The binder covers a face of its target built mostly from β-strands, where valine, leucine and aromatic side chains lie beside several acidic ones, bordered by a cysteine-rich loop and a loop carrying a tryptophan. The target is an SRCR domain-containing protein from Streptomycetaceae, possibly a single domain of it, and the binder is a 76-residue miniprotein.

Target sequence: MTDSLPDDVADVLDLVLDPAEPVHVALRRQVPQLRVQSRCTCGCGTAYFALDTDKVVPAPTGPGTVVAADVQLLTGTGECPGEVLVFVEGGYLSWLEVCSWSDDVEVSLAAARRWLTSPS

Starting binder sequence: QIYFEEETGLLLIRLPKGKYAIVRILGPLEEVTEKVINEIVKIVEEEARKAREKGLEKRVATAIVGDLELKIRVRN

Predicted structure:
């Protein structure tokens, strides 16, 4: 049993996994057992997960890799400097990608959390 | 080792040694054929090569294939 995830990871997963979507509900049930195995070294905050598959039920995504959530980070003017992607492997949460589309503006997981909680 | 989400135009390309690239495809997605995907893979492999030569952990690039615009992020 994992005691905690880093706040930025836990908050973003809660924001992007829709509690009204059955696949996302199944993935949310894995989160209490989820650990961060590593983070990217570039500063974006992308997190690679470890999960004890004996302790959780796989989500119904089938074998292989899928993108379970793909949330575009939109500015107030409709520009999209980046995306947040939840990757699932064989039904299990695998990594949370923060994908910045520009070298000039680095989108971080912390920035993504702020964007996703913004009313605009 | 390619994952393609046809409805949204998101492409994951796995590279050797645990590396990967993510491609956002913009434009008429019905034009994304197997041939187009193979061309995208070649572009991604070249961008990954450039990142390795420069010692970069990541590389962002854009490209055009037909009417499609590609936003590419390589994790090297």
């Amino acid at each position: 049993m994992t005691d905690s995830l880093p706040d930025d990871v836990a908050d973003v997963l809660d924001l992007v996994l829709d509690p009204a979507e059955p696949v996302h509900v199944a993935l949310r049930r894995q989160v209490p057992q989820l650990r961060v195995q590593s983070r990217c070294t570039c500063g974006c905050g992308t997190a690679y997960f470890a999960l004890d598959t004996d302790k959780v039920v796989p989500a119904p995504t089938g074998p292989g890799t899928v993108v379970a959530a793909d949330v575009q980070l939109l500015t107030g003017t409709g520009e999209c400097p980046g995306e947040v992607l939840v990757f699932v492997e064989g039904g299990y949460l695998s990594w949370l990608e923060v994908c910045s589309w520009s070298d000039d503006v680095e989108v971080s997981l912390a920035a993504a959390r702020r964007w996703l909680t913004s009313p605009s | 080792q390619i994952y393609f989400e046809e409805e949204t135009g998101l492409l994951l390309i796995r590279l050797p040694k645990g590396k990967y690239a993510i491609v956002r495809i913009l434009g008429p997605l019905e034009e994304v054929t197997e041939k187009v995907i193979n061309e995208i893979v070649k572009i991604v492999e070249e961008e990954a090569r450039k990142a390795r030569e420069k010692g970069l952990e990541k590389r962002v690039a854009t490209a055009i294939v037909g009417d499609l615009e590609l936003k590419i992020r390589v994790r090297n």

All structures and outcomes described here are computed predictions, not laboratory measurements. Each candidate is made from the current lead, initially the starting binder, and compared with it.

The first candidate carries Y20N, I22R and R24Y, all in the binder's third strand. Tyr20 rests on the target's Tyr48, Trp95 and Glu97, hydrogen bonding to Tyr48 and Glu97. Ile22 lies against the target's Leu85, Phe87, Glu97 and Cys99, while Arg24 forms salt bridges with its Asp70 and Glu83 and touches Trp101. This binder is predicted to engage the target far less tightly than the current lead does. No reliable binding mode emerges. Losing an aromatic ring, placing a charge on a largely nonpolar patch and removing salt bridges could each contribute.

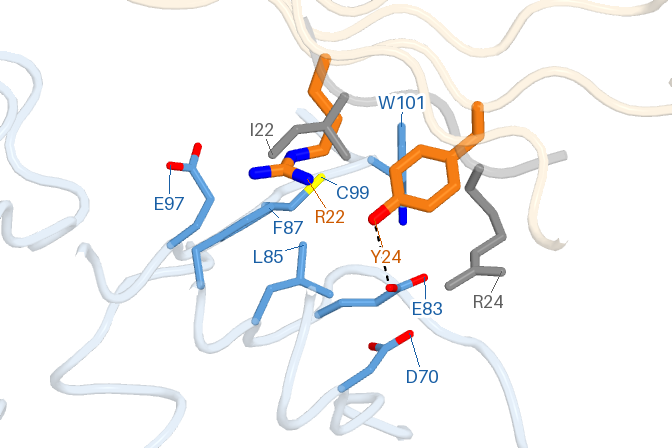
I22R and R24Y near the target's Asp70, Glu83, Leu85 and Phe87, with old side chains in gray, new ones in orange and target residues in blue. In every panel, a dashed line is a polar contact in that particular model; the description keeps to bonds found in a majority of the models.

R75Y alters the fifth strand, where the binder's Arg75 pairs with the target's Glu97 and hydrogen bonds to Thr46 and the Val98 backbone. In the predicted comparison, the mutant roughly matches the current lead, which stays in place. Tyr75 contacts the target's Cys40 and Glu97 and hydrogen bonds to the latter, perhaps compensating for the lost salt bridge.

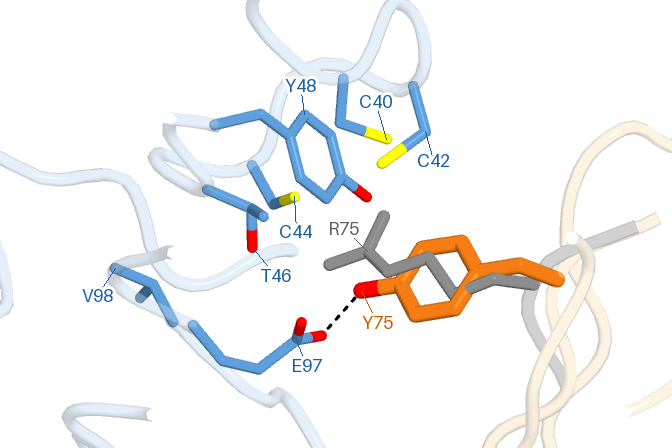
R75Y beside the target's Cys40, Thr46, Glu97 and Val98.

L10G removes a second-strand side chain that sits on the target's Val67 and Leu85. It would seem that this leaves predicted affinity lower. Gly10 makes no lasting contact, and the binder's Ile22 also loses touch with Leu85. The leucine probably completes a shared hydrophobic cluster, and glycine may additionally loosen the strand.

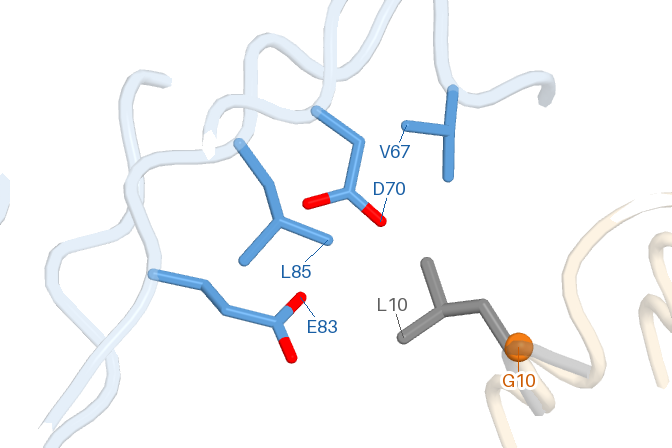
L10G near the target's Val67 and Leu85.

The next candidate combines V23I and V60L. The binder's Val23, in the third strand, only grazes the target's Trp101, whereas Val60, in the fourth, rests against it. The resulting binder is expected to engage the target about as tightly as the current lead, and is not adopted. Ile23 remains marginal, while Leu60 extends to the target's Ser102 and Asp103. Extra nonpolar contact with these polar residues may be worth little.

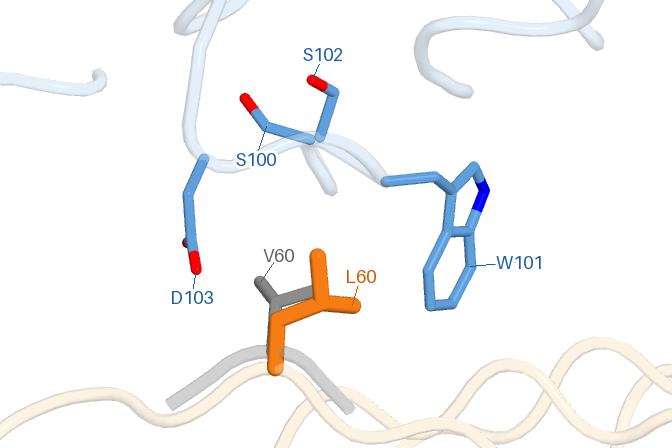
V60L beside the target's Trp101, Ser102 and Asp103.

R73L replaces a fifth-strand arginine that lies along the target's Cys99, Ser100 and Trp101 and hydrogen bonds to the Ser100 backbone. The mutant is predicted to outperform the current lead and takes its place. Leu73 keeps the Cys99 and Trp101 contacts but gives up the hydrogen bond. A likely explanation is that leucine covers these nonpolar groups without the cost of confining a flexible, charged side chain that had no salt bridge to the target.

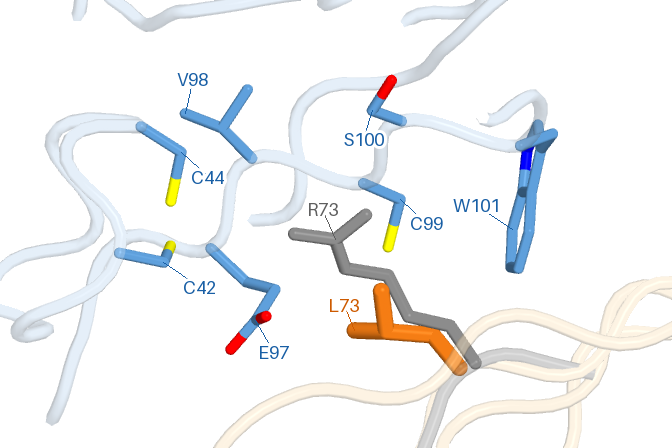
R73L beside the target's Cys99, Ser100 and Trp101.

R14N and V60W come next. In the binder's second strand, Arg14 hydrogen bonds to the target's Thr65, pairs with Glu89 and leans on Trp95, while Val60 touches Trp101. The pair appears to lower predicted affinity. Asn14 has no persistent target contact, and the binder's Tyr3 loses its contact with Thr65 and its hydrogen bond to the Val67 backbone. Trp60 touches the target's Trp101 and Ser102 and hydrogen bonds to Asp103. Its bulk might shift the binder, but the effects of the two mutations cannot be separated.

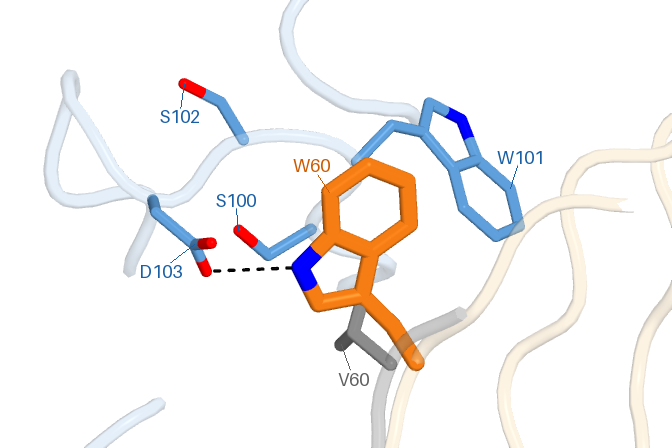
V60W near the target's Trp101, Ser102 and Asp103.

Another candidate joins Y20L, I22F and K58R. The binder's Tyr20 packs and hydrogen bonds with the target's Tyr48, Trp95 and Glu97, and Ile22 covers the Leu85 and Phe87 patch. Lys58, in the fourth strand, touches the target's Cys42 and here pairs with Glu106. Modelled engagement is looser than that of the current lead. Leu20 only brushes Tyr48 and Trp95, whereas Phe22 keeps the isoleucine's partners and adds Trp101. Arg58 retains Cys42, pairs with Asp103 and hydrogen bonds to the Ser100 backbone. The missing tyrosine is a plausible cause, though it is not isolated.

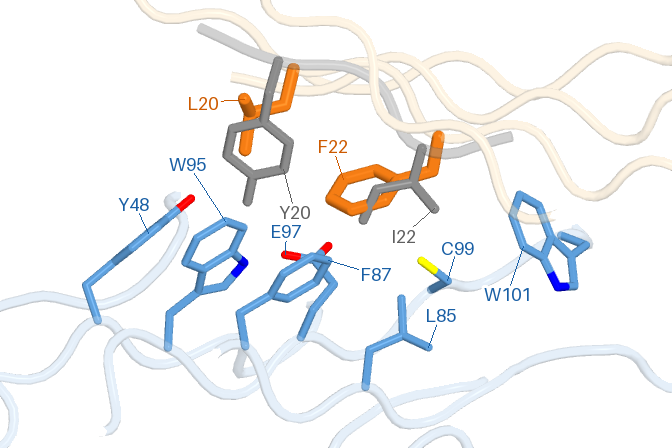
Y20L and I22F among the target's Tyr48, Leu85, Phe87, Trp95 and Glu97.

I64T changes a fourth-strand residue with no sustained target contact. The mutant is predicted to perform about level with the current lead, which is retained. Thr64 likewise stays clear of the target, consistent with a position that matters little to the interface.

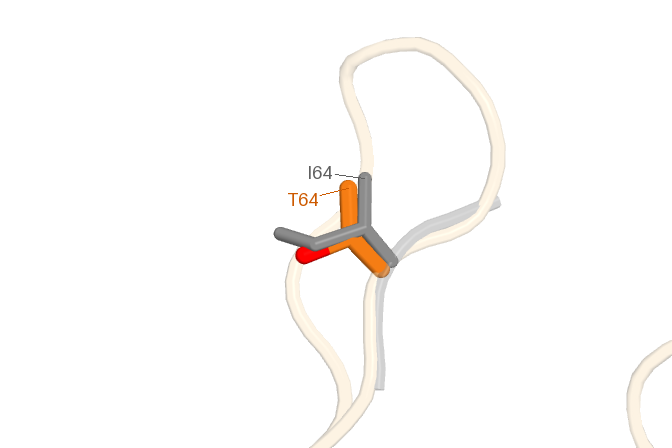
I64T, with no target residue near enough to be drawn.

R24E and K71F affect two binder residues that touch the target's Trp101: Arg24, which also pairs with Asp70 and Glu83, and Lys71 in the fifth strand. Together they seem to leave predicted affinity much lower. Both new side chains still reach Trp101, but Glu24 brings a negative charge close to the target's two carboxylates. Repulsion in place of attraction is the likeliest explanation, although Phe71 may share responsibility.

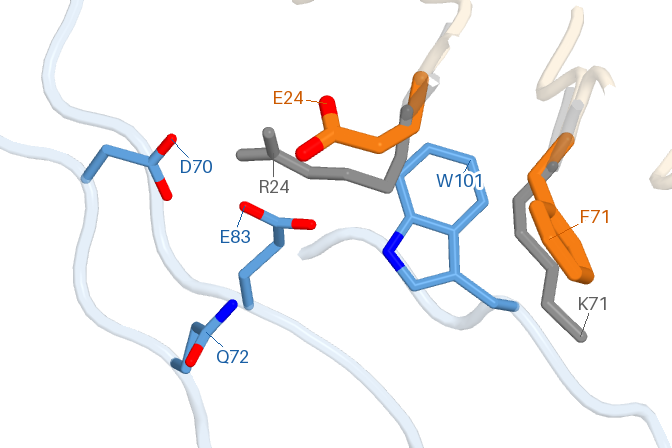
R24E and K71F near the target's Asp70, Glu83 and Trp101.

L12Y and R14P both fall in the binder's second strand. Leu12 sits on the target's Phe87 and Trp95, and Arg14 contacts Thr65, Glu89 and Trp95. This binder is predicted to engage the target more tightly, and it becomes the current lead. Tyr12 keeps both aromatic partners and reaches Thr65, which the binder's Tyr3 ceases to touch, while Pro14 makes no stable contact. The broader ring may suit this aromatic surface, though proline could also act on backbone shape. The Arg14 salt bridge is dispensable in this setting, so its loss need not explain the earlier result with R14N and V60W.

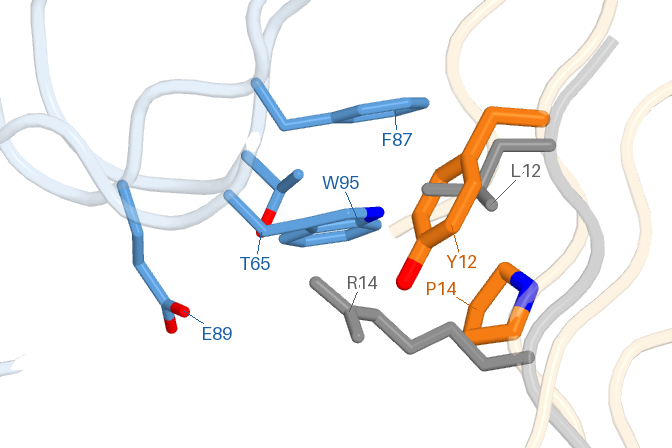
L12Y and R14P near the target's Thr65, Phe87, Glu89 and Trp95.

Y3F is then paired with E57Y. Tyr3, in the binder's first strand, lies on the target's Val66 and Val67 and hydrogen bonds to the Val67 backbone, while Glu57, in a loop, touches and hydrogen bonds to Thr41. The pair roughly equals the current lead in the prediction and is not kept. Phe3 and Tyr57 preserve the packing without the hydrogen bonds, suggesting that those bonds contribute little.

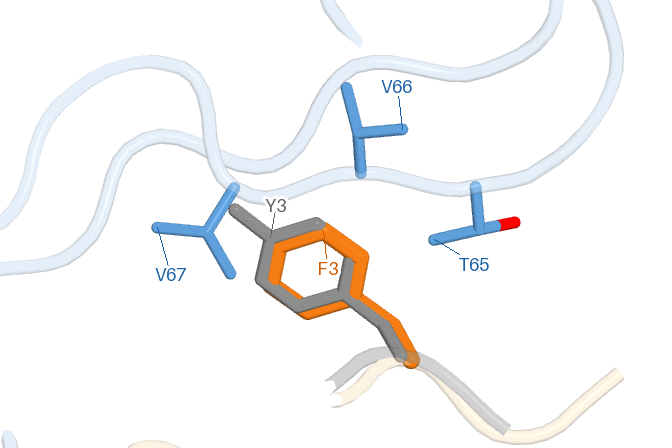
Y3F beside the target's Thr65, Val66 and Val67.

The following candidate carries L10Q, I22L and K58Y. The binder's Leu10 and Ile22 flank the target's Leu85, also touching Val67 and Phe87 respectively, and Lys58 rests on Cys42. Predicted affinity falls sharply. Gln10 still touches Leu85 and hydrogen bonds to Glu83 but leaves Val67, and Leu22 loses Leu85. Tyr58 exchanges Cys42 for a hydrogen bond to the Ser100 backbone. As with L10G, the hydrophobic cluster seems weakened, and the new polar contacts apparently cannot compensate.

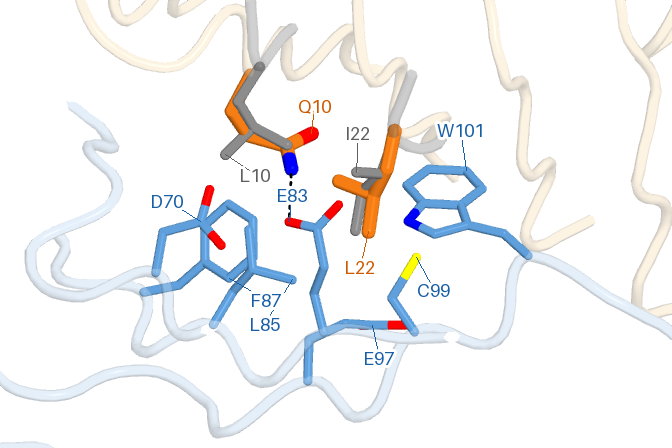
L10Q and I22L around the target's Glu83, Leu85 and Phe87.

I22Y, L73D and R75Q alter the binder's Ile22 on the Leu85 and Phe87 patch, Leu73 on Cys99 and Trp101, and Arg75, the partner of Glu97, Thr46 and Val98. The modelled binder engages the target far more weakly than the current lead. No dependable placement is found. Aspartate is probably ill suited to a nonpolar site on an acidic face, but crowding by Tyr22 or the loss of Arg75 could also matter.

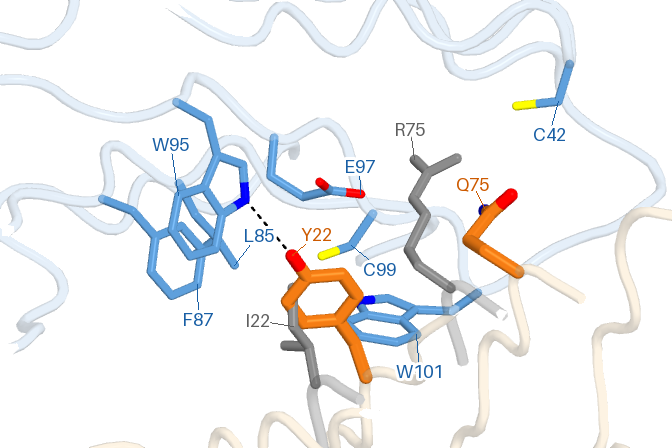
I22Y and R75Q near the target's Leu85, Phe87, Glu97 and Cys99.

E5D, L26E and N76Q change residues in the binder's first strand, third strand and C-terminus, none in regular contact with the target. The set is predicted to surpass the current lead and is carried forward. The new residues also stay off the target, and the only contact gained is packing of the binder's Arg75 against Glu97. The contacts do not readily explain this improvement.

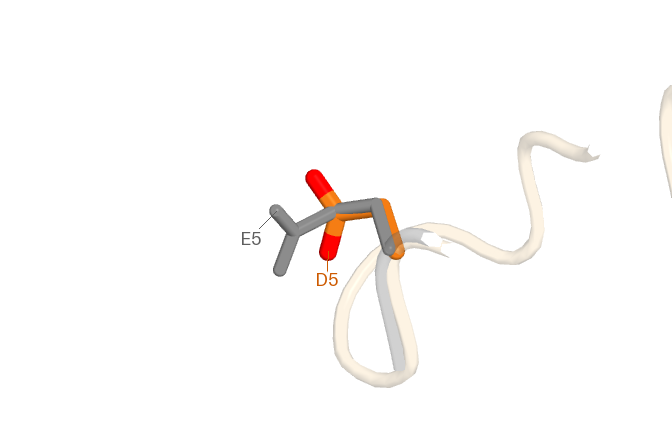
E5D, with no target residue within drawing range.

E6K and Y12L change a binder loop residue with no steady target partner and the tyrosine that spans the target's Thr65, Phe87 and Trp95. The combination appears to reduce predicted affinity. Lys6 stays away from the target, Leu12 keeps the aromatic contacts but misses Thr65, and the binder's Tyr3 loses its hydrogen bond to Val67. Reduced coverage at position 12 is a plausible cause.

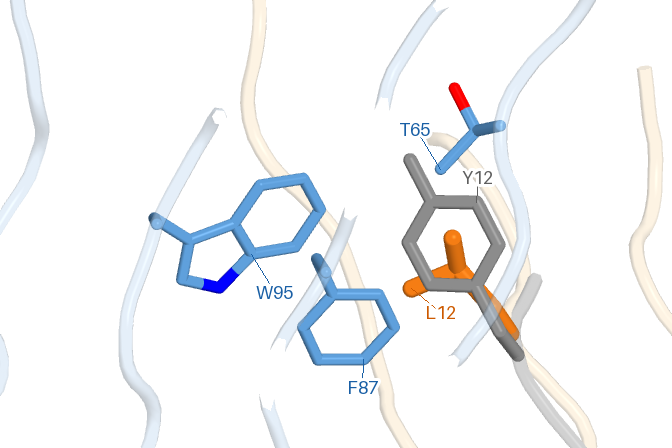
Y12L near the target's Thr65, Phe87 and Trp95.

Y3F and Y12L alter the binder's tyrosines on the target's Val66 and Val67 and on its Thr65, Phe87 and Trp95. This binder is expected to engage the target less tightly than the current lead. Phe3 keeps its packing without the hydrogen bond, and Leu12 again misses Thr65. Since Y3F was tolerated alongside E57Y, and both candidates containing Y12L decline, the evidence points toward Tyr12, although it is never tested alone.

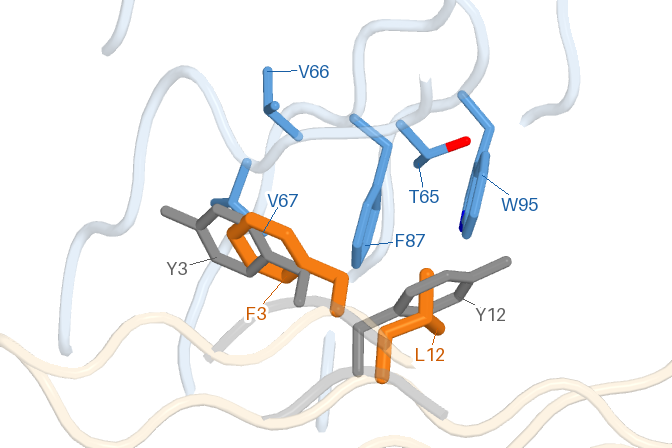
Y3F and Y12L beside the target's Thr65, Val66, Val67, Phe87 and Trp95.

The best design overall carries E5D, L12Y, R14P, L26E, R73L and N76Q. It is predicted to bind far better than the starting binder, with a confidently modelled interface.

Final binder sequence: QIYFDEETGLLYIPLPKGKYAIVRIEGPLEEVTEKVINEIVKIVEEEARKAREKGLEKRVATAIVGDLELKILVRQ

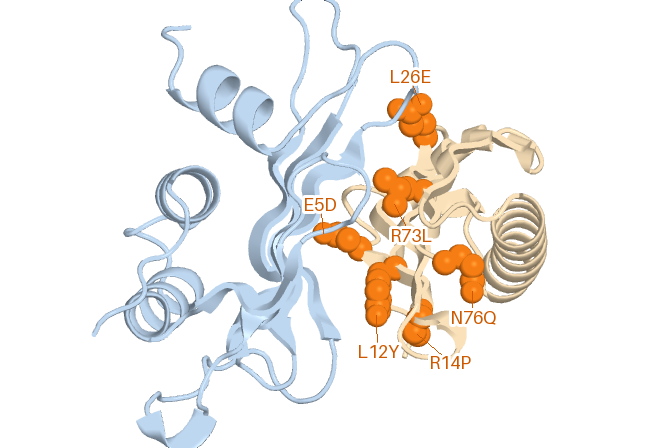
The final complex, with the target in pale blue, the binder in pale orange and side chains that differ from the start as orange spheres.

The predictions favor a binder that covers this face with well-fitted hydrophobic and aromatic side chains. Single mutations support leucine at binder position 10, on the target's Val67 and Leu85, and at 73, on Cys99 and Trp101. Combined mutations suggest tyrosine at 12, across Thr65, Phe87 and Trp95; tyrosine at 20, against Tyr48, Trp95 and Glu97; isoleucine at 22, on Leu85 and Phe87; and arginine at 24, facing Asp70 and Glu83. There is more latitude at the margins, where position 3 accepts tyrosine or phenylalanine, 57 glutamate or tyrosine, 60 valine or leucine, and 75 arginine or tyrosine. The predictions disfavor shrinking the side chains or adding polar groups in the Leu85 cluster, replacing Tyr12 or Tyr20 with smaller residues, and placing acidic residues at 24 or 73.